# Fitting an antibody Fv to an archaeal ArsR family regulator

The starting design was an antibody Fv whose heavy chain (HC) and light chain (LC) sat across loops, a strand and a helix of the target, an archaeal ArsR family transcriptional regulator.

Target sequence: MYDLVSFVSRGKVRKKIILNLINPMTPTELCEKIKTHRSTTSRSLLILEEKKIVKCITPKENMGRYYEVTILGKKIKKIIENGK

Starting design: VH: DVQLQESGPSLVKPSQTLSLTCSVTGDSISNFFWSWIRKFPGNRLEYMGYVLSSGSTGYNPSLKSRISITRDTSKNQYYLDLNSVTTEDTATYYCANYPLKYWGQGTLVTVSA VL: DIVLTQSPATLSVTPGNSVSLSCRASQSVGRLLHWYQQKSHESPRLLIKAASTLMSGIPSRFSGSGSGTDFTLSINSVETEDFGMYFCQQSWNWPYTFGGGTKLEIK

In silico complex, binder last:
Amino acid sequence: MYDLVSFVSRGKVRKKIILNLINPMTPTELCEKIKTHRSTTSRSLLILEEKKIVKCITPKENMGRYYEVTILGKKIKKIIENGK
Amino acid sequence: DVQLQESGPSLVKPSQTLSLTCSVTGDSISNFFWSWIRKFPGNRLEYMGYVLSSGSTGYNPSLKSRISITRDTSKNQYYLDLNSVTTEDTATYYCANYPLKYWGQGTLVTVSA
Amino acid sequence: DIVLTQSPATLSVTPGNSVSLSCRASQSVGRLLHWYQQKSHESPRLLIKAASTLMSGIPSRFSGSGSGTDFTLSINSVETEDFGMYFCQQSWNWPYTFGGGTKLEIK
Repeated sequence: MYDLVSFVSRGKVRKKIILNLINPMTPTELCEKIKTHRSTTSRSLLILEEKKIVKCITPKENMGRYYEVTILGKKIKKIIENGK
Repeated sequence: DVQLQESGPSLVKPSQTLSLTCSVTGDSISNFFWSWIRKFPGNRLEYMGYVLSSGSTGYNPSLKSRISITRDTSKNQYYLDLNSVTTEDTATYYCANYPLKYWGQGTLVTVSA
Repeated sequence: DIVLTQSPATLSVTPGNSVSLSCRASQSVGRLLHWYQQKSHESPRLLIKAASTLMSGIPSRFSGSGSGTDFTLSINSVETEDFGMYFCQQSWNWPYTFGGGTKLEIK
């Protein structure tokens, strides 16, 4: 748990993602909200997904790739918001 | 093609729980983001809440503690429960996917004694 | 909550003419503003997502523009099938919210 909290907290983009992904978003939508390049946002989402902090939702008919915060990700977010 | 169909009572008494079912065909509800929206008399729309593929929910704060959205992936259905209804909850209720491309036909629910 | 204000409330137009419908947000929503059409006794129909992306199957006479707080839906050469209600909706913050709508009617 705390290793993942530290991992997210030390990454500027990873931290912005966890704090701003309140509702499901595509990388294109999220990058606009966190004011970060789309490619950087996409790479950070993939890293967070590998750690199971976010999850990709792929709706039918190629409506885009959406990301949501997992239960683990919500716990990490709460610790970050409360502890720092 | 994805199709959604609302079902449930058209008349509910004040203080009771409004319970609706959305039946989905053409897609699995475990693979997607599913919503409830309602339209009041006078054309005002309200995004009530959603359930994600993970089972996590998001609820409109205006419906705080009264709303519950659940699902049964084996039946490919998801549900709306709205507790303690009043006449102000009279509306047409829609189930829809996200980003609101596929909608059910809507069902009018009247809250009246 | 983010308030979306649509204007005008009613817009009367002769078929063949062009119109613009306005949606103004109480705070920036970036480009996460979507447009829907709802005709009598029908469910809403998604026309434009993310301010300007025309959905598949929607006629090219529909277009959207804007970002931040000010958004416009344009219909070039209105057809009789276009009459009905038009709603904007934001997905920038939860809860998602809708505008009050614009009724497009025949003049």

All structures and binding effects described here were predicted by computation, not measured. Numbering is sequential along each chain, and binder residues carry an HC or LC label.

HC F33 and HC L52 rested on target P24, HC Y98 lay against target Y66, and the first and third HC loops reached target P59, K60 and E61. LC R31, L32 and W92 covered the target helix bearing E29, E32 and K33, while LC Y96 hydrogen-bonded to target N23.

## 1. HC F33R

With HC F33R, computed binding went down sharply. Arginine still lay against target P24, but HC F32 left target P59 and HC Y102 lost its hydrogen bond to target E61. A flexible, charged side chain probably suited this nonpolar spot less than a ring.

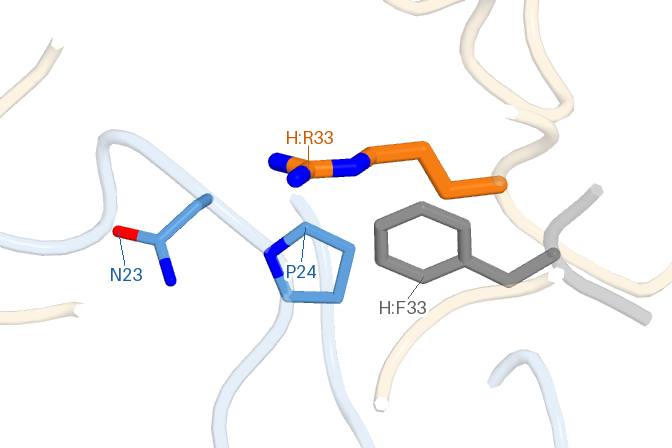
HC F33R near target N23 and P24, with the old side chain gray, the new one orange and target residues blue. These views use one predicted model apiece and draw its polar contacts as dashes; the description keeps to bonds found in a majority of the models.

## 2. HC F33S and LC R31Q

Together, HC F33S and LC R31Q were predicted to diminish binding. The serine gave up target P24 and only grazed target I57, while the glutamine kept the backbone hydrogen bond to target E32. Loss of the ring was a plausible cause, though the swaps were not separated.

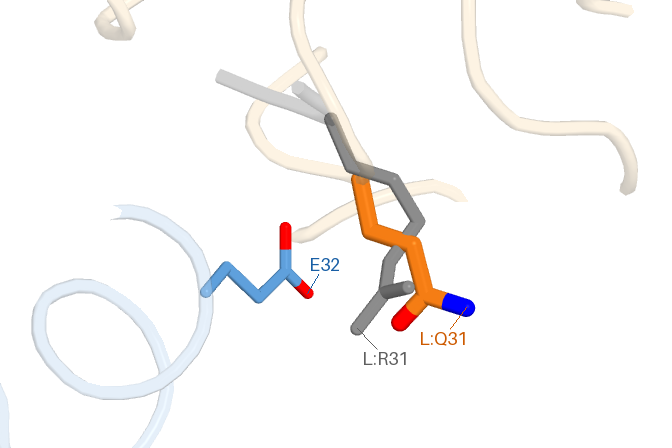
LC R31Q beside target E32.

## 3. LC W92Y and LC Y96R

The pair LC W92Y and LC Y96R was predicted to boost binding. LC Y92 gave up the tryptophan's packing against target E32 but held target K33, adding a hydrogen bond to its backbone. LC R96 found no stable partner where tyrosine had bonded to target N23.

The Fv also shifted, bringing HC D27 into a salt bridge with target K60 and HC F33 onto target I57. Neither swap could be credited alone. Both were carried forward, making this mutant the best design so far.

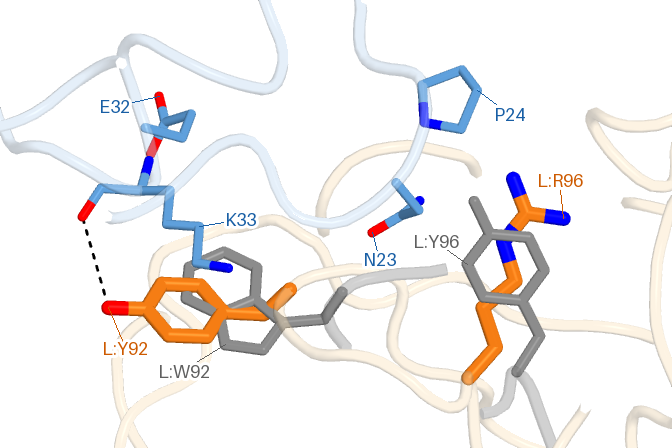
LC W92Y and LC Y96R with target N23, P24, E32 and K33.

## 4. LC R31E

LC R31E was computed to be unfavorable relative to the new best design. Arginine had leaned on target E32 and bonded to it through its own backbone. Glutamate stayed in contact but lost that bond and placed two negative charges close together, suggesting repulsion.

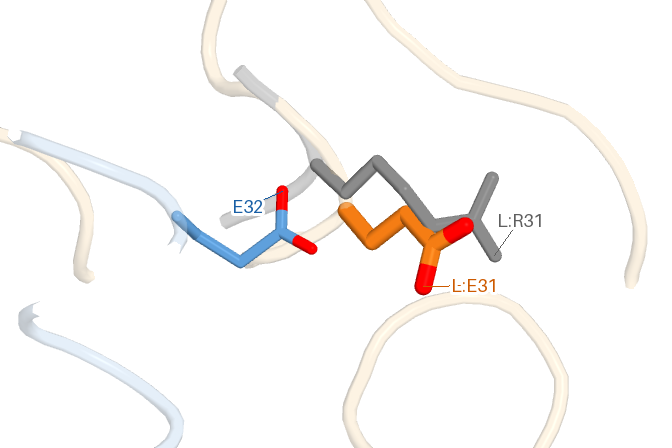
LC R31E beside target E32.

## 5. LC Y92W and LC W94L

Computed binding fell steeply with LC Y92W and LC W94L. The restored tryptophan touched target E32 and K33 but lacked tyrosine's bond to the target K33 backbone. Leucine still met target N23, though with a smaller side chain, and HC F32 and F33 left target M63. Either swap could have been responsible.

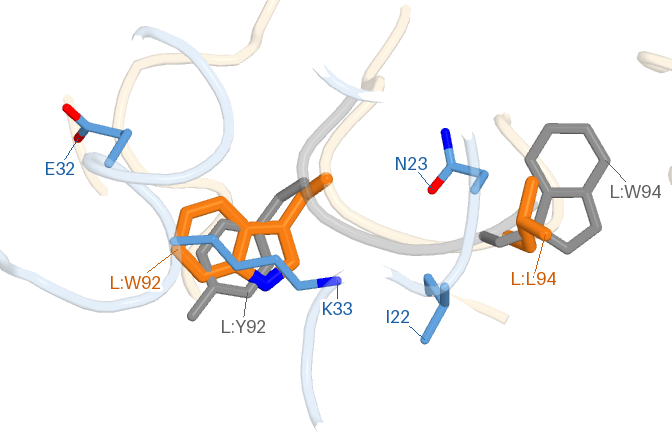
LC Y92W and LC W94L with target I22, N23, E32 and K33.

## 6. HC N31Q and LC Y92E

Combining HC N31Q with LC Y92E was computed to be strongly unfavorable. Glutamine touched target K60 as asparagine had. Glutamate remained against target K33 but formed no salt bridge, and it lacked the hydroxyl that had bonded to that residue's backbone. This hinted at the LC swap without isolating it.

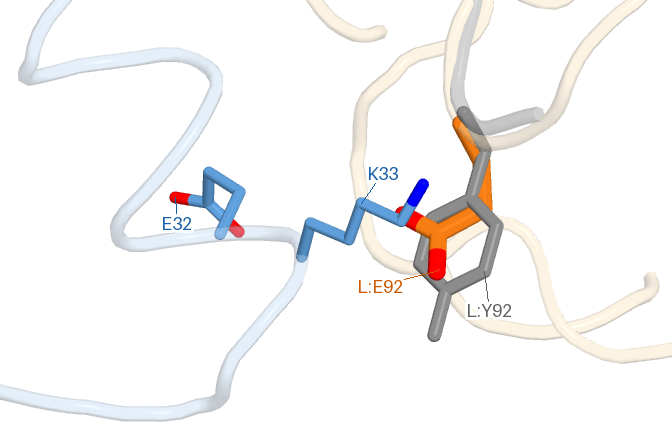
LC Y92E near target E32 and K33.

## 7. LC L32D and LC Y92G

LC L32D with LC Y92G was predicted to diminish binding greatly. Leucine had covered target E29 and E32, and tyrosine had held target K33. The mutant could not be placed reliably, so its contacts were unknown. An acid facing two glutamates and the removal of a ring could both have hurt.

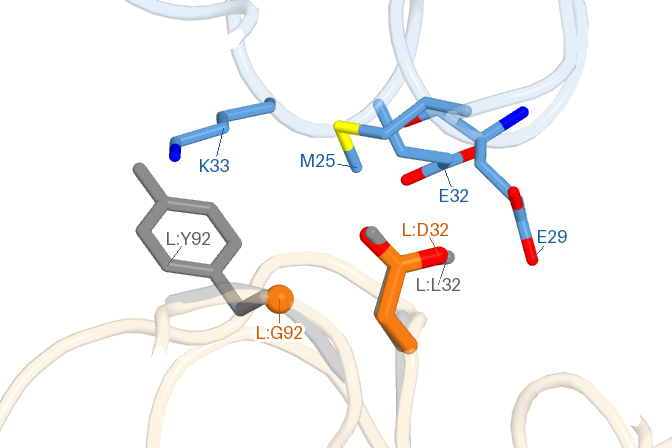
LC L32D and LC Y92G, laid onto the earlier design's pose, with target M25, E29, E32 and K33.

## 8. HC F32K

Computed binding went down with HC F32K. Phenylalanine had rested on target M63, whereas lysine merely brushed target E61. The salt bridge from HC D27 to target K60 also disappeared. A nearby opposite charge apparently did not repay the loss of nonpolar packing.

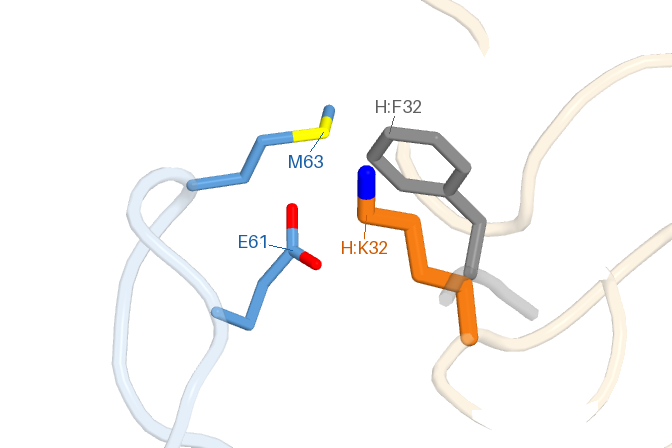
HC F32K near target E61 and M63.

## 9. HC L52Y and HC Y98A

The mutant carrying HC L52Y and HC Y98A showed a large drop in computed binding. HC Y52 kept target P24 but traded target I57 for E68. HC Y98 had hydrogen-bonded to target N23 and the P24 backbone while packing against target P24 and Y66. Alanine did none of this, and the Fv shifted. The missing tyrosine seemed the likelier cause, although both swaps may have contributed.

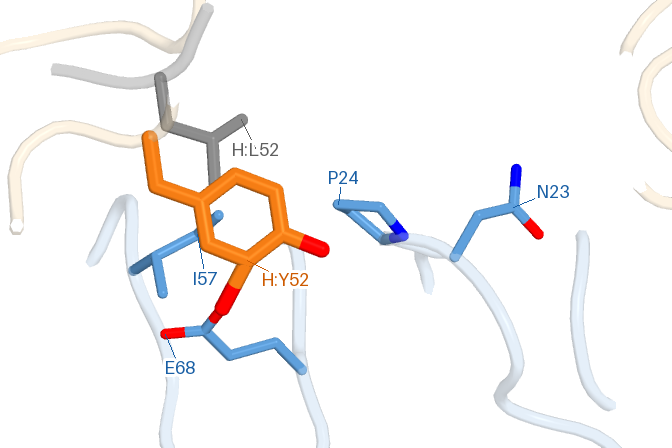
HC L52Y with target N23, P24, I57 and E68.

## 10. HC S30L and HC F33S

HC S30L plus HC F33S was computed to be unfavorable. HC S30 had hardly reached target P59, and leucine found no lasting contact. HC F33 had spanned target I57, P59, M63 and Y66, while serine only skimmed the surface. The Fv moved and gained hydrogen bonds through HC S53 and S54, which apparently did not make up for the lost packing.

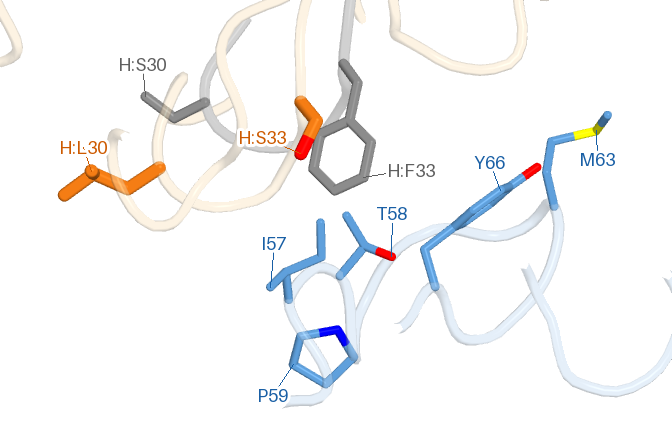
HC F33S and HC S30L with target I57, T58, P59, M63 and Y66.

## 11. HC D27R

The charge reversal HC D27R sent computed binding far down. A salt bridge to target K60 gave way to one with target E61, and the Fv shifted, taking HC N31 off target K60 and HC F33 off target P59 and M63. The new charge pair seemed to come at the expense of the surrounding fit.

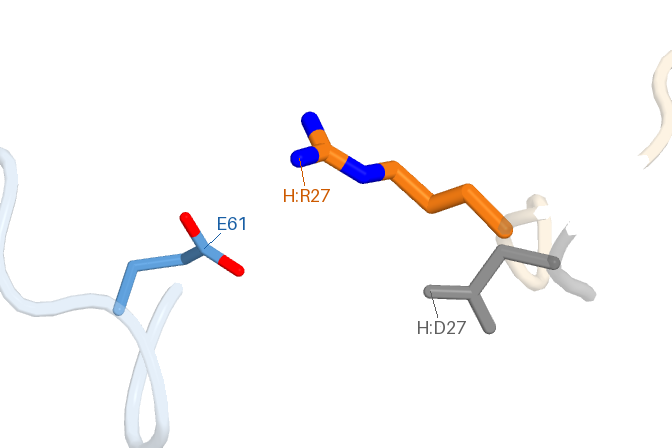
HC D27R near target E61, with the old binder laid onto the new pose.

## 12. LC G30N

Computed binding went up with LC G30N. Glycine had scarcely reached target E32. Asparagine hydrogen-bonded to the backbone of target E32 and K33 and packed against target E32 and K35, while LC L32 gained contact with target K33. Its amide probably suited the exposed carbonyls at the end of the helix. The swap joined LC W92Y and LC Y96R in the best design so far.

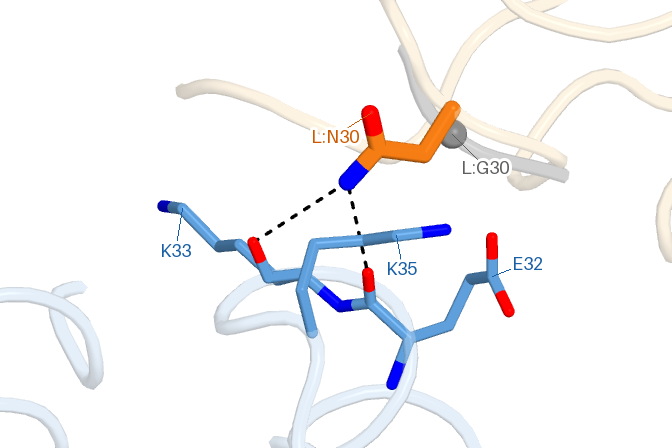
LC G30N with target E32, K33 and K35.

## 13. LC Y92D

Against this updated design, LC Y92D was predicted to diminish binding. Aspartate kept both the packing and the backbone hydrogen bond to target K33. However, LC R31 lost its bond to target E32, and LC L32 and N93 lost contacts with target K33. The ring may have helped keep these neighbors in place.

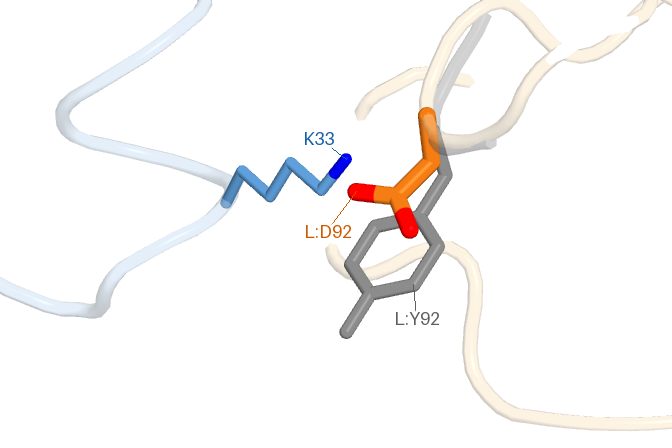
LC Y92D beside target K33.

## 14. HC Y98I

On its own, HC Y98I was computed to be highly unfavorable. Isoleucine still touched target Y66 but lost the packing against target P24 and the hydrogen bonds to target N23 and the P24 backbone. Nonpolar bulk appeared insufficient without tyrosine's reach and hydroxyl, in keeping with the earlier alanine mutant.

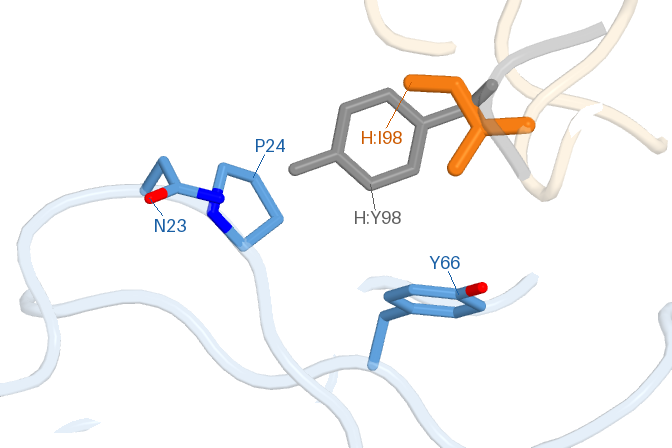
HC Y98I with target N23, P24 and Y66.

## 15. LC R31Y

LC R31Y was predicted to diminish binding severely. Arginine's packing and backbone hydrogen bond to target E32 vanished, and tyrosine made no stable contact. As the glutamine and glutamate mutants also suggested, a long, positive side chain probably fitted this acidic patch best. The contacts did not fully explain the size of the drop.

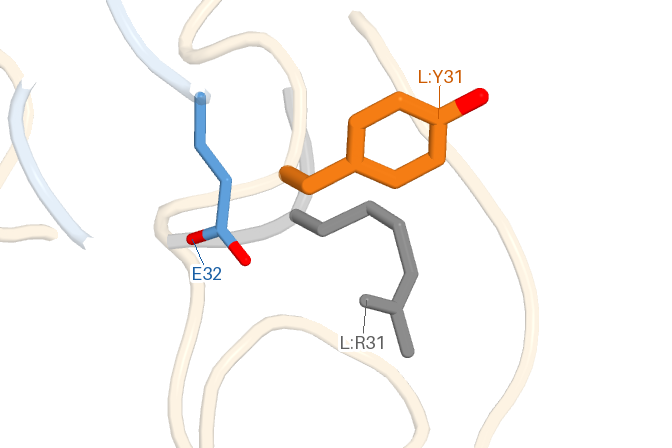
LC R31Y beside target E32.

## 16. HC S53M

Computed binding was essentially unchanged by HC S53M. Serine had touched target P59 and methionine found no steady partner, suggesting that this contact mattered little. The swap was not kept.

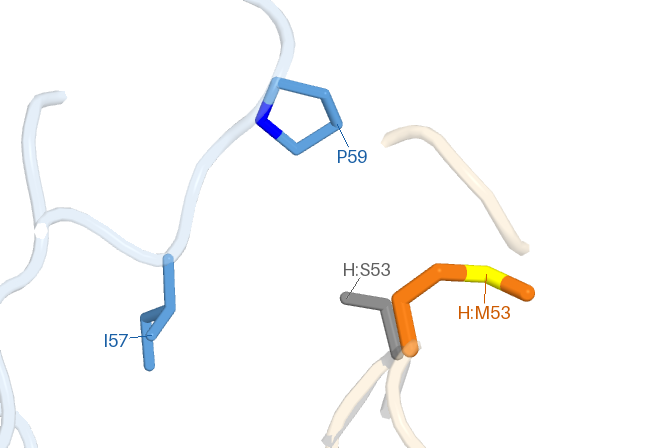
HC S53M near target I57 and P59.

## The final design and what the target favored

The best design overall was mutant 12, carrying LC G30N, W92Y and Y96R with an unchanged HC. Its computed binding was far above that of the start, and its interface was modelled with confidence.

Final design: VH: DVQLQESGPSLVKPSQTLSLTCSVTGDSISNFFWSWIRKFPGNRLEYMGYVLSSGSTGYNPSLKSRISITRDTSKNQYYLDLNSVTTEDTATYYCANYPLKYWGQGTLVTVSA VL: DIVLTQSPATLSVTPGNSVSLSCRASQSVNRLLHWYQQKSHESPRLLIKAASTLMSGIPSRFSGSGSGTDFTLSINSVETEDFGMYFCQQSYNWPRTFGGGTKLEIK

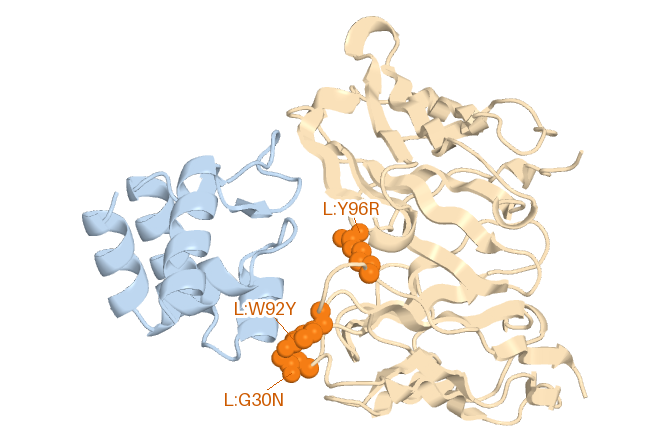
The whole final complex, with the target pale blue, the binder pale orange and the side chains that differ from the start as orange spheres.

Along the target helix, the predictions favored an amide at LC 30 to bond with the backbone of target E32 and K33, arginine at LC 31 beside target E32, and tyrosine at LC 92 against target K33. LC L32 on the helix and LC W94 on target I22 and N23 also belonged to the interface, but were changed only in pairs. LC R96 made no steady contact, and its own contribution remained unknown.

On the neighboring, more nonpolar surface, the predictions favored rings: HC F32 on target M63, HC F33 on target I57, P59 and Y66, and HC Y98, which combined packing with hydrogen bonds at target N23 and P24.

They disfavored replacing those rings with smaller or charged side chains, putting acids at LC 31 or 92, and reversing the charge of HC D27, even though its salt bridge was absent from the final interface. Close packing and hydrogen bonds to the target backbone were better guides to predicted binding than simply adding an opposite charge.